Our target was a response regulator, or one domain of it, from a Betaproteobacteria bacterium: MTDKRPSLLIVEDDAALRKQMRWLFSAHDCFEADRRETAMAQLRRHEPSVVTVDLGLPPHPNEPTEGLLLIEEILTVAPHTKVVVLSGQGDKTNALKAIALGADDFHEKPIDPDALAHRYRLSNRAMTACA

The starting design was a helical minibinder of 65 residues: MSLLDRIVDFYNGGREKLVLKLLEKAEKSSFSDEEKEFIKNYLKDPEARKKNRKEMKKYVEILLQ

In silico complex, binder last:
Amino acid sequence: MTDKRPSLLIVEDDAALRKQMRWLFSAHDCFEADRRETAMAQLRRHEPSVVTVDLGLPPHPNEPTEGLLLIEEILTVAPHTKVVVLSGQGDKTNALKAIALGADDFHEKPIDPDALAHRYRLSNRAMTACA
Amino acid sequence: MSLLDRIVDFYNGGREKLVLKLLEKAEKSSFSDEEKEFIKNYLKDPEARKKNRKEMKKYVEILLQ
């Protein structure tokens, strides 16, 4: 059995943002999903240490329903997996729901992807610490 | 605390504020003192979250009304 380094599942339906997050975490084993069902398949297959969950997933990407369901499913199947929620700015009600459901942390999505990339290069430790 | 730790805390520090808001909602609710203590421990202790998530779901809808 090989030692498993920290690994990340990125759940995000926006392909451009998923690519940017891949870039931000290029030093990790990264897996990707664009919807709840695919995310659960990747979770079972790869057993990632950390999952980032965007709340706005299809079929209703402007609503938090699929993302919140995904958080619940992840924590039911793999209760030790660290779940970090990514949410739009000012989305405090959904952030409260995610934390109450058991998410380990919360990060507001930046409006500017370049600012996010700079911030995560300086703070890459946050994702490792969640693992 | 390193600079990187401070930057991470700045962007991720919202959890503490969210926990405080949830505790405020619990205090204003009709929960018993024992239920409020359960909620407090759940929100503050990762091990409590692992063990008690299903029971916590009973309270989530009330907390967020």

The site centred on a target helix bearing the hydrophobic Leu96, Ile99, Ala100 and Leu101, followed by a loop and strand carrying Asp104, Asp105 and Phe106. Glu72, Thr76, His80 and Lys92 offered further polar partners. Residues numbered above 65 are the target's, and lower ones are the binder's unless I say otherwise. Every structure and outcome here was computed, and none was measured.

We began with tyrosine 42 to phenylalanine, in the binder's third helix. Tyr42 had hydrogen-bonded to the backbone of Ala100 and Leu101. The variant scored above the start and became the incumbent, the design to build on and beat. Phe42 rested against Gly102, suggesting that a plain ring suited this spot better than one with a hydroxyl to satisfy.

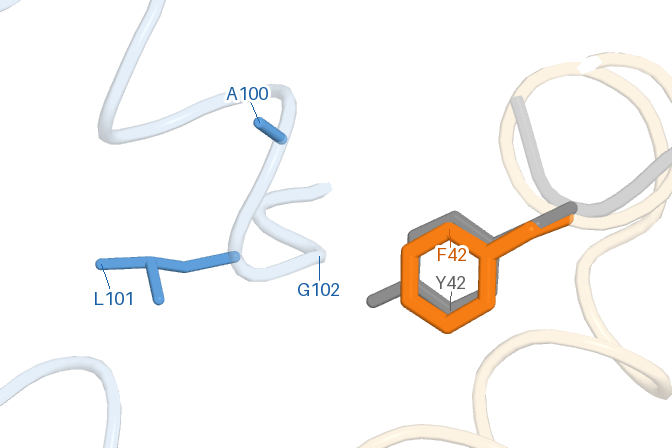
Tyrosine 42 to phenylalanine, old side chain gray and new orange, with target residues Ala100, Leu101 and Gly102 in blue. These views use one predicted model apiece and draw its polar contacts as dashes; the text goes by what most predictions agree on, which may be fewer bonds.

Next came tyrosine 11 to proline, in a loop where Tyr11 had touched the target's Met21, Leu86 and His107. This was a better predicted binder and was kept. Pro11 only grazed Arg119, but the binder shifted, bringing Phe10 onto His107 and Glu61 into a salt bridge with Lys97. Proline may have stiffened the loop in a useful shape.

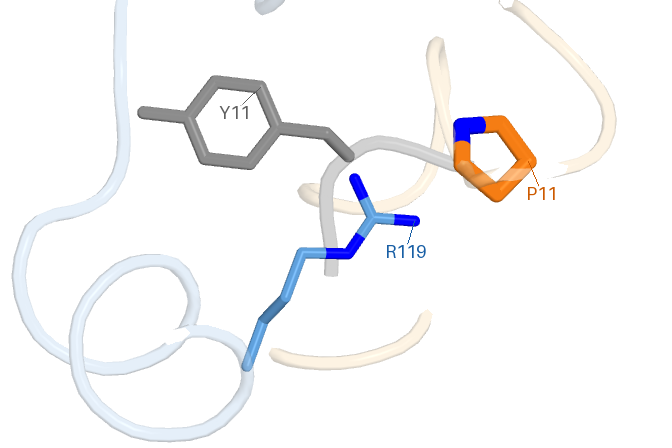
Tyrosine 11 to proline near target Arg119, with the old binder laid onto the new pose.

One step combined glycine 14, lysine 21 and lysine 50, each to glutamate, with lysine 57 to arginine. In the second helix, Gly14 had lacked a lasting contact and Lys21 had touched Leu96; in the fourth, Lys50 had touched His80 and Lys57 had paired with Glu72. The combination was superior by the score and was carried forward. In a shifted pose, Glu21 formed a salt bridge with Lys92, Glu50 hydrogen-bonded to His80, Arg57 added a hydrogen bond to Thr76, and Glu14 brushed Asp105 and Phe106. Better polar pairing probably helped, though no replacement could be credited alone.

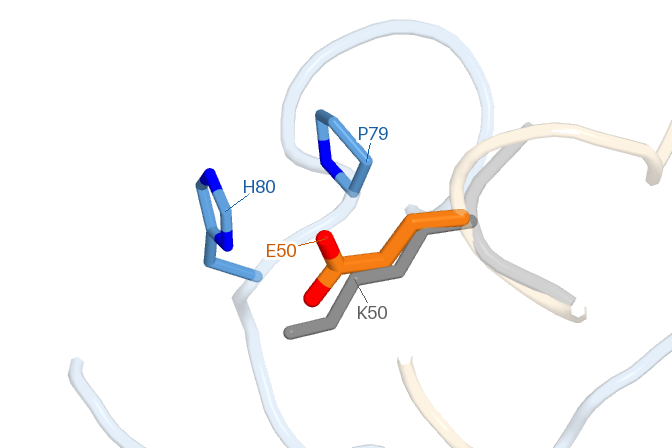
Lysine 50 to glutamate beside target Pro79 and His80.

Then we had leucine 22 to alanine with methionine 56 to leucine. Leu22 had nestled against Leu96, Ile99 and Ala100, while Met56 had scarcely reached Ala100. The pair scored far below the incumbent, and the model could not place it reliably. Alanine was probably too short to cover that hydrophobic patch, although Leu56 may have contributed.

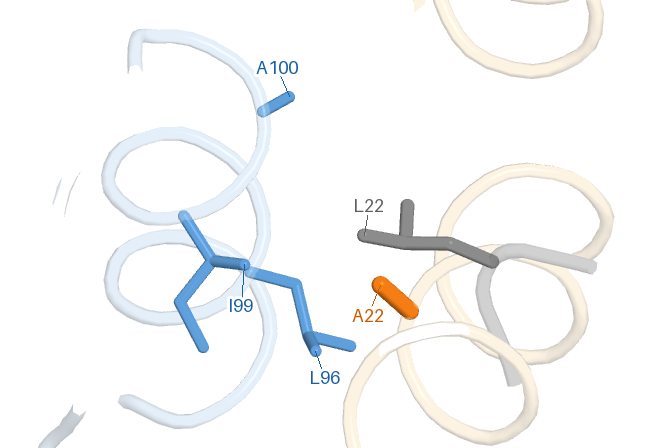
Leucine 22 to alanine with target Leu96, Ile99 and Ala100.

Another step brought aspartate 9 to phenylalanine, phenylalanine 10 to methionine, leucine 18 to valine and leucine 22 to arginine. Asp9 had no regular partner, Phe10 had touched His107 and Tyr120, and both leucines had covered Leu96 and Ile99. By the model, this variant was far less likely to bind, and its position was uncertain. Putting arginine's charge on a hydrophobic surface was one plausible cause among several.

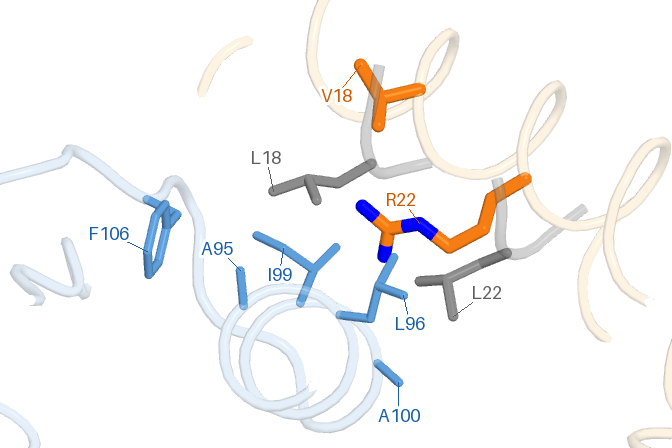
Leucine 22 to arginine and leucine 18 to valine, laid onto the earlier pose near target Leu96, Ile99 and Phe106.

Arginine 6 to leucine came with proline 11 to tyrosine, leucine 18 to glycine and arginine 57 to lysine. Arg6 had touched Leu122, Pro11 had grazed Asp105, Leu18 had covered Ala95, Leu96 and Ile99, and Arg57 had engaged Glu72 and Thr76. The result was a far poorer predicted binder. The pose moved, with Leu6 on the target's Phe25 and Tyr11 on Leu86 and His107, but Gly18 hardly reached the helix and Lys57 lacked the Thr76 bond. The new contacts apparently could not offset those losses.

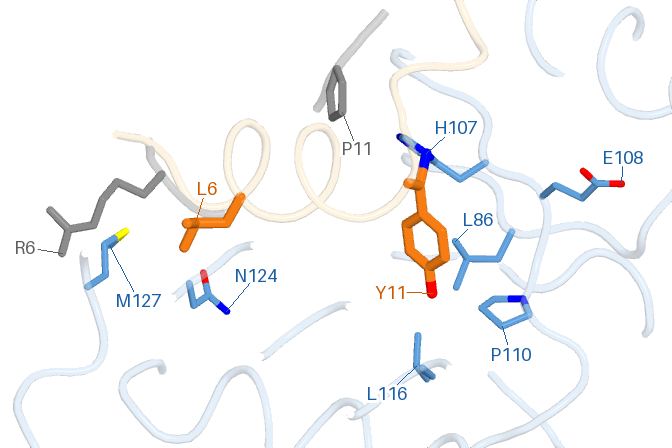
Proline 11 to tyrosine and arginine 6 to leucine, with target Leu86 and His107 and the old binder laid onto the new pose.

We moved on to phenylalanine 10 to asparagine with arginine 15 to tyrosine. Phe10 had lain against His107 and Tyr120, and Arg15, in the second helix, had hydrogen-bonded with Asp104 and Asp105. This design was predicted to bind better and became the incumbent. Asn10 merely skimmed Arg119, whereas Tyr15 spread over Ile99, Asp104, Asp105 and Phe106. As the binder resettled, Arg6 gained a salt bridge with Asp105. The broad ring and new charge pair may together have outweighed losing Phe10.

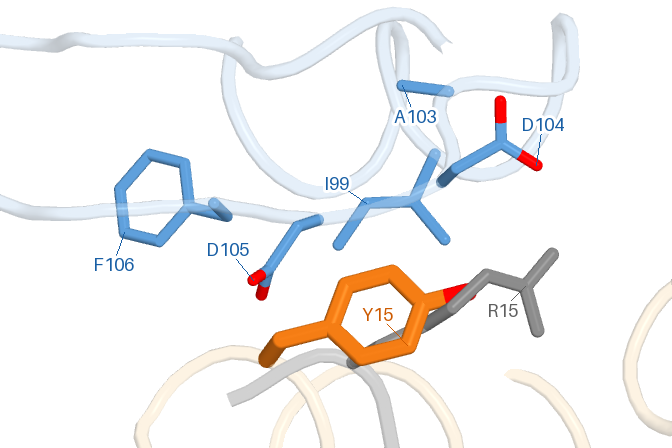
Arginine 15 to tyrosine with target Ile99 and Ala103 through Phe106.

Serine 2 to lysine and lysine 54 to leucine changed two residues without persistent target contacts. The variant scored above the incumbent and succeeded it. Lys2 stayed unengaged, but Leu54 settled on Thr76, Tyr15 gained a hydrogen bond to the Ala103 backbone, and Arg53 reached Pro79. Leucine, which can pack against threonine's methyl group, seemed the likelier contributor.

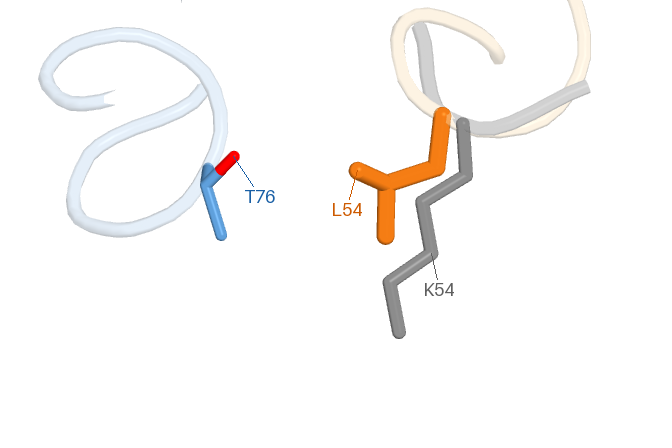
Lysine 54 to leucine beside target Thr76.

Tyrosine 15 to isoleucine then replaced the ring that spanned Ile99 and Ala103 through Phe106. It was far inferior by the score. Ile15 touched only Ile99 and Asp105, the pose shifted, and Arg6 lost both aspartates. A short, branched side chain apparently could not supply tyrosine's reach or hydrogen bond.

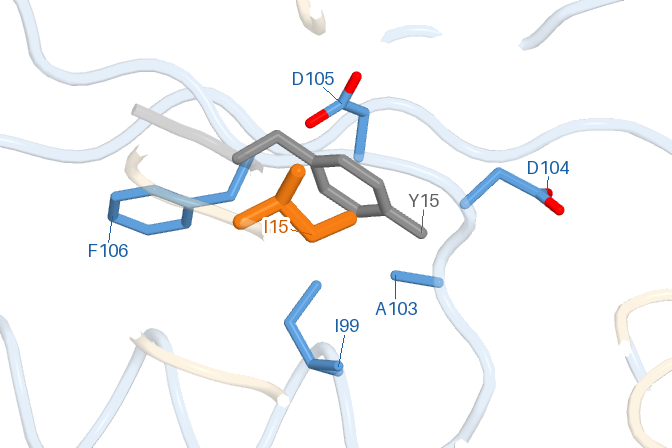
Tyrosine 15 to isoleucine with target Ile99 and Ala103 through Phe106.

Lysine 25 to arginine altered a second-helix residue that had just brushed Leu96. The score stayed about level, so the incumbent remained. Arg25 made the same glancing contact, suggesting that either long, positive side chain served at this edge.

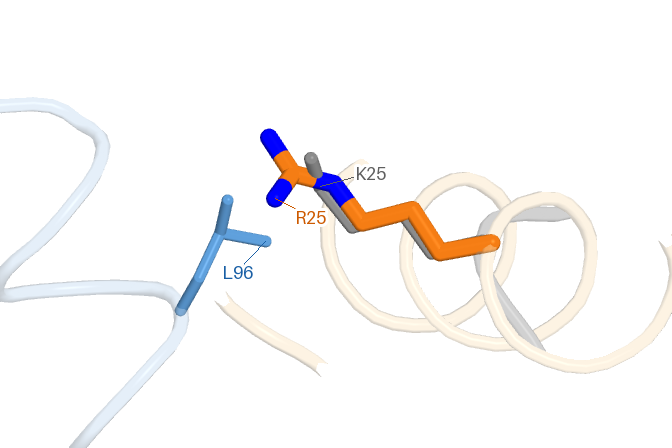
Lysine 25 to arginine near target Leu96.

Glutamate 14 to aspartate was paired with leucine 64 to tyrosine. Glu14 had touched Phe106 and hydrogen-bonded to the Glu108 backbone; Leu64, in the fourth helix, had leaned on Leu96 and Lys97. This variant was predicted to bind far worse, and no dependable arrangement emerged. Aspartate may have been too short, tyrosine too bulky, or both.

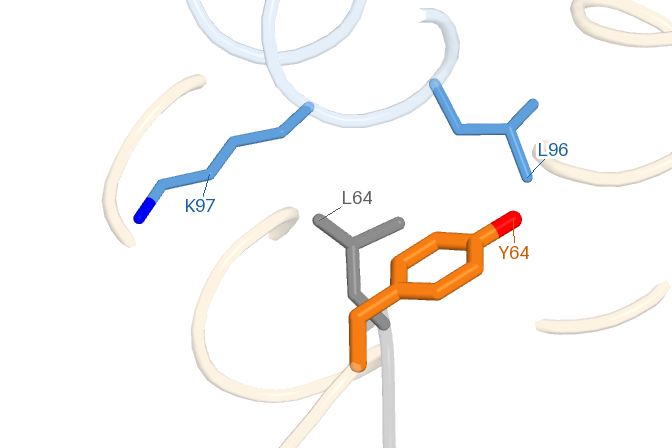
Leucine 64 to tyrosine, laid onto the earlier pose beside target Leu96 and Lys97.

Lysine 25 to arginine returned alongside leucine 23 to isoleucine. Lys25 had grazed Leu96, and Leu23 had no sustained target contact. The pair scored about the same as the incumbent and was not kept. Contacts were essentially unchanged, as one might expect of conservative replacements outside the main interface.

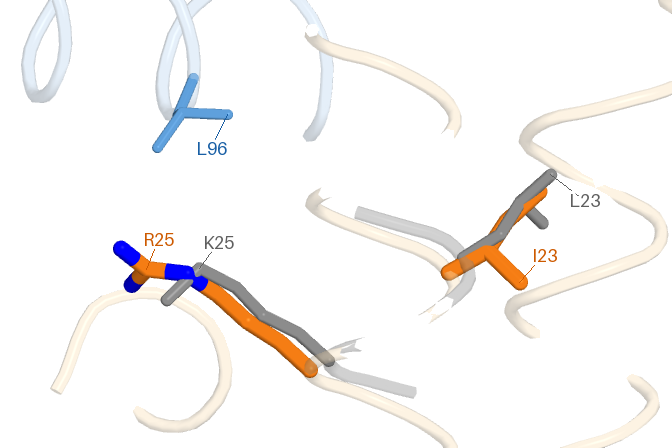
Lysine 25 to arginine and leucine 23 to isoleucine, with target Leu96.

In the fourth helix came arginine 49 to leucine and arginine 53 to tyrosine. Both arginines had formed salt bridges with Asp104, and Arg53 had also hydrogen-bonded to the backbone of Pro79 and Gly102. The design fell far below the incumbent in score, with no trustworthy placement. Removing both positive partners from around Asp104 was the likely cost.

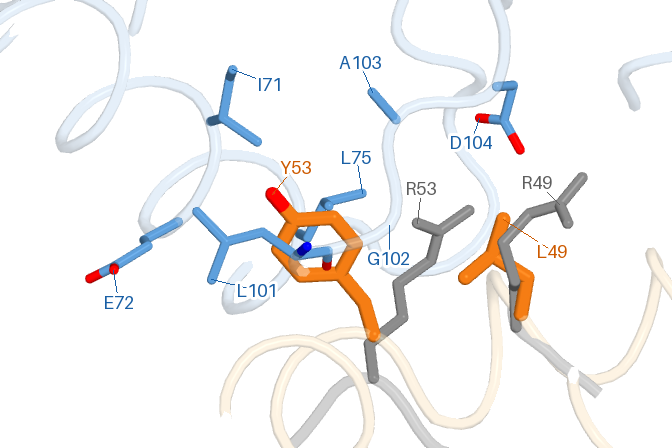
Arginine 53 to tyrosine and arginine 49 to leucine, laid onto the earlier pose near target Leu75, Gly102 and Asp104.

Leucine 63 to methionine changed a fourth-helix residue with no consistent target contact. It gave a far poorer predicted binder that the model could not position with confidence. Interface contacts did not explain this.

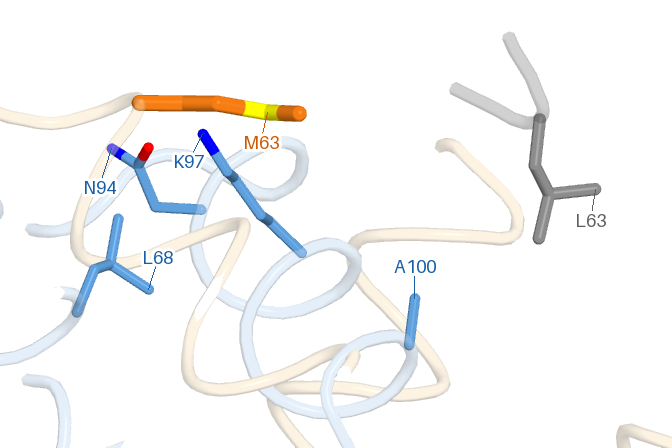
Leucine 63 to methionine, laid onto the earlier pose with target Leu68, Asn94, Lys97 and Ala100.

Then came arginine 6 to glutamate with arginine 53 to glutamate. Arg6, in the first helix, had engaged Asp105 and the Asp104 backbone, while Arg53 had paired with the Asp104 side chain. The model found this design far less likely to bind and gave it no reliable pose. Two new acids facing two target aspartates presumably turned attraction into repulsion.

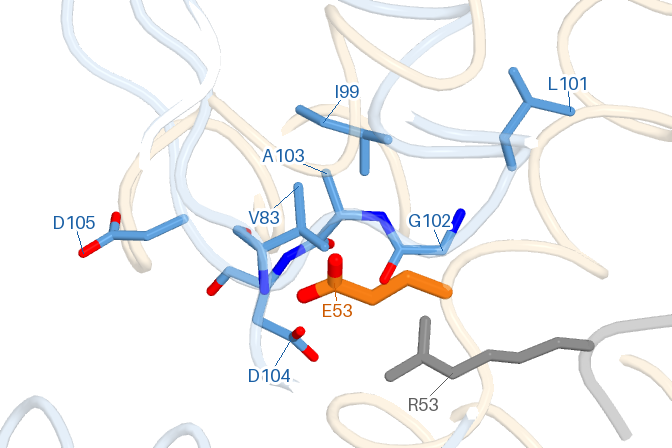
Arginine 53 to glutamate, laid onto the earlier pose near target Gly102, Asp104 and Asp105.

Arginine 6 to glutamate was also tried alone, changing that same partner of Asp104 and Asp105. It scored below the incumbent. Glu6 held no lasting contact, and the links from Tyr15 to Ala103 and Leu54 to Thr76 disappeared. This drop was smaller than the double replacement's, suggesting that both arginines mattered.

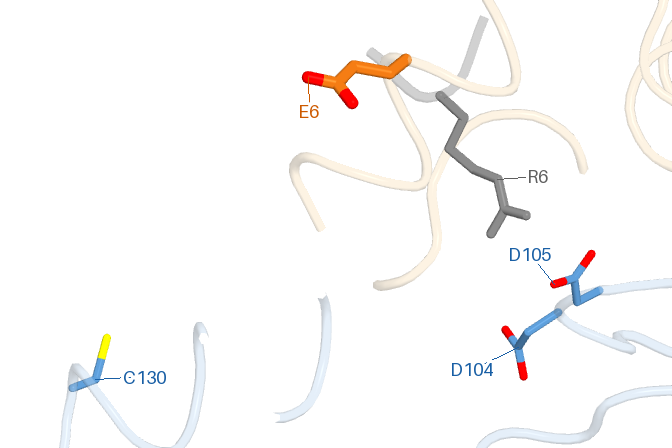
Arginine 6 to glutamate with target Asp104 and Asp105.

Leucine 63 to valine revisited a position without a steady target partner. The variant was far inferior by the score, and its placement was unresolved. Contacts again offered no explanation; since both methionine and valine fared badly, leucine's shape may have supported the binder's own fold.

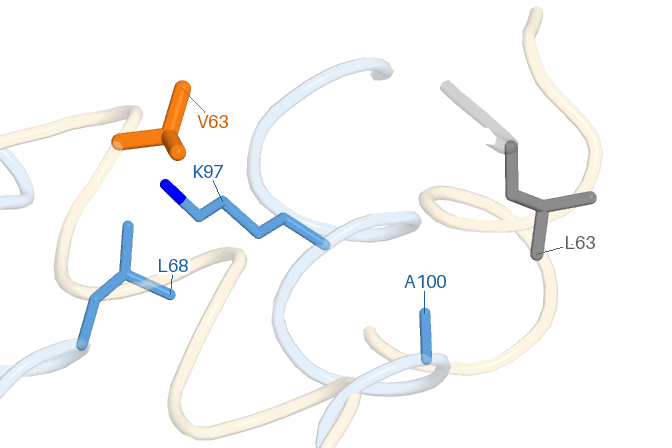
Leucine 63 to valine, laid onto the earlier pose with target Leu68, Lys97 and Ala100.

The best design was therefore the one carrying Lys2, Asn10, Pro11, Glu14, Tyr15, Glu21, Phe42, Glu50, Leu54 and Arg57. It scored far above the start, with a confidently predicted interface: MKLLDRIVDNPNGEYEKLVLELLEKAEKSSFSDEEKEFIKNFLKDPEAREKNRLEMRKYVEILLQ

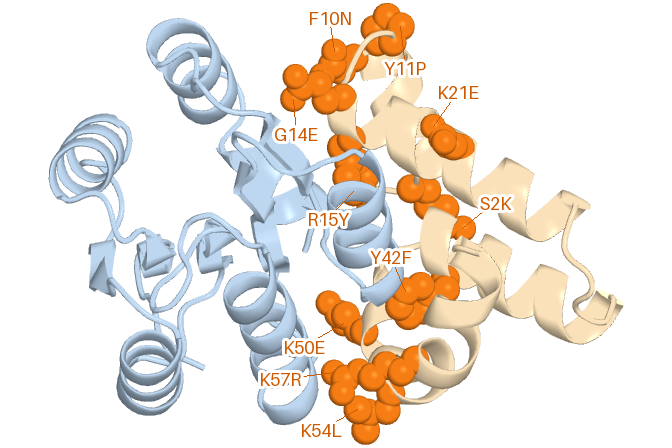
The final complex, target pale blue and binder pale orange, with side chains that differ from the start as orange spheres.

So what did this target want? The predictions favored hydrophobic cover for its helix from Leu96 to Leu101, supplied by binder Leu18, Leu22, Phe42, Val60 and Leu64, with a tyrosine at position 15 reaching across to the neighbouring strand. They favored arginines at 6, 49 and 53 facing Asp104 and Asp105. Around that core, the preferred design set Glu14 by Phe106, Glu21 against Lys92, Glu50 on His80, and Leu54 and Arg57 at Thr76, although these arrived in groups.

The predictions disfavored glutamate at 6, isoleucine at 15, and methionine or valine in place of Leu63. Less directly, combined replacements argued against shrinking Leu18 or Leu22, putting a charge at 22, shortening Glu14 while enlarging Leu64, and removing the positive charges that faced the target's aspartates.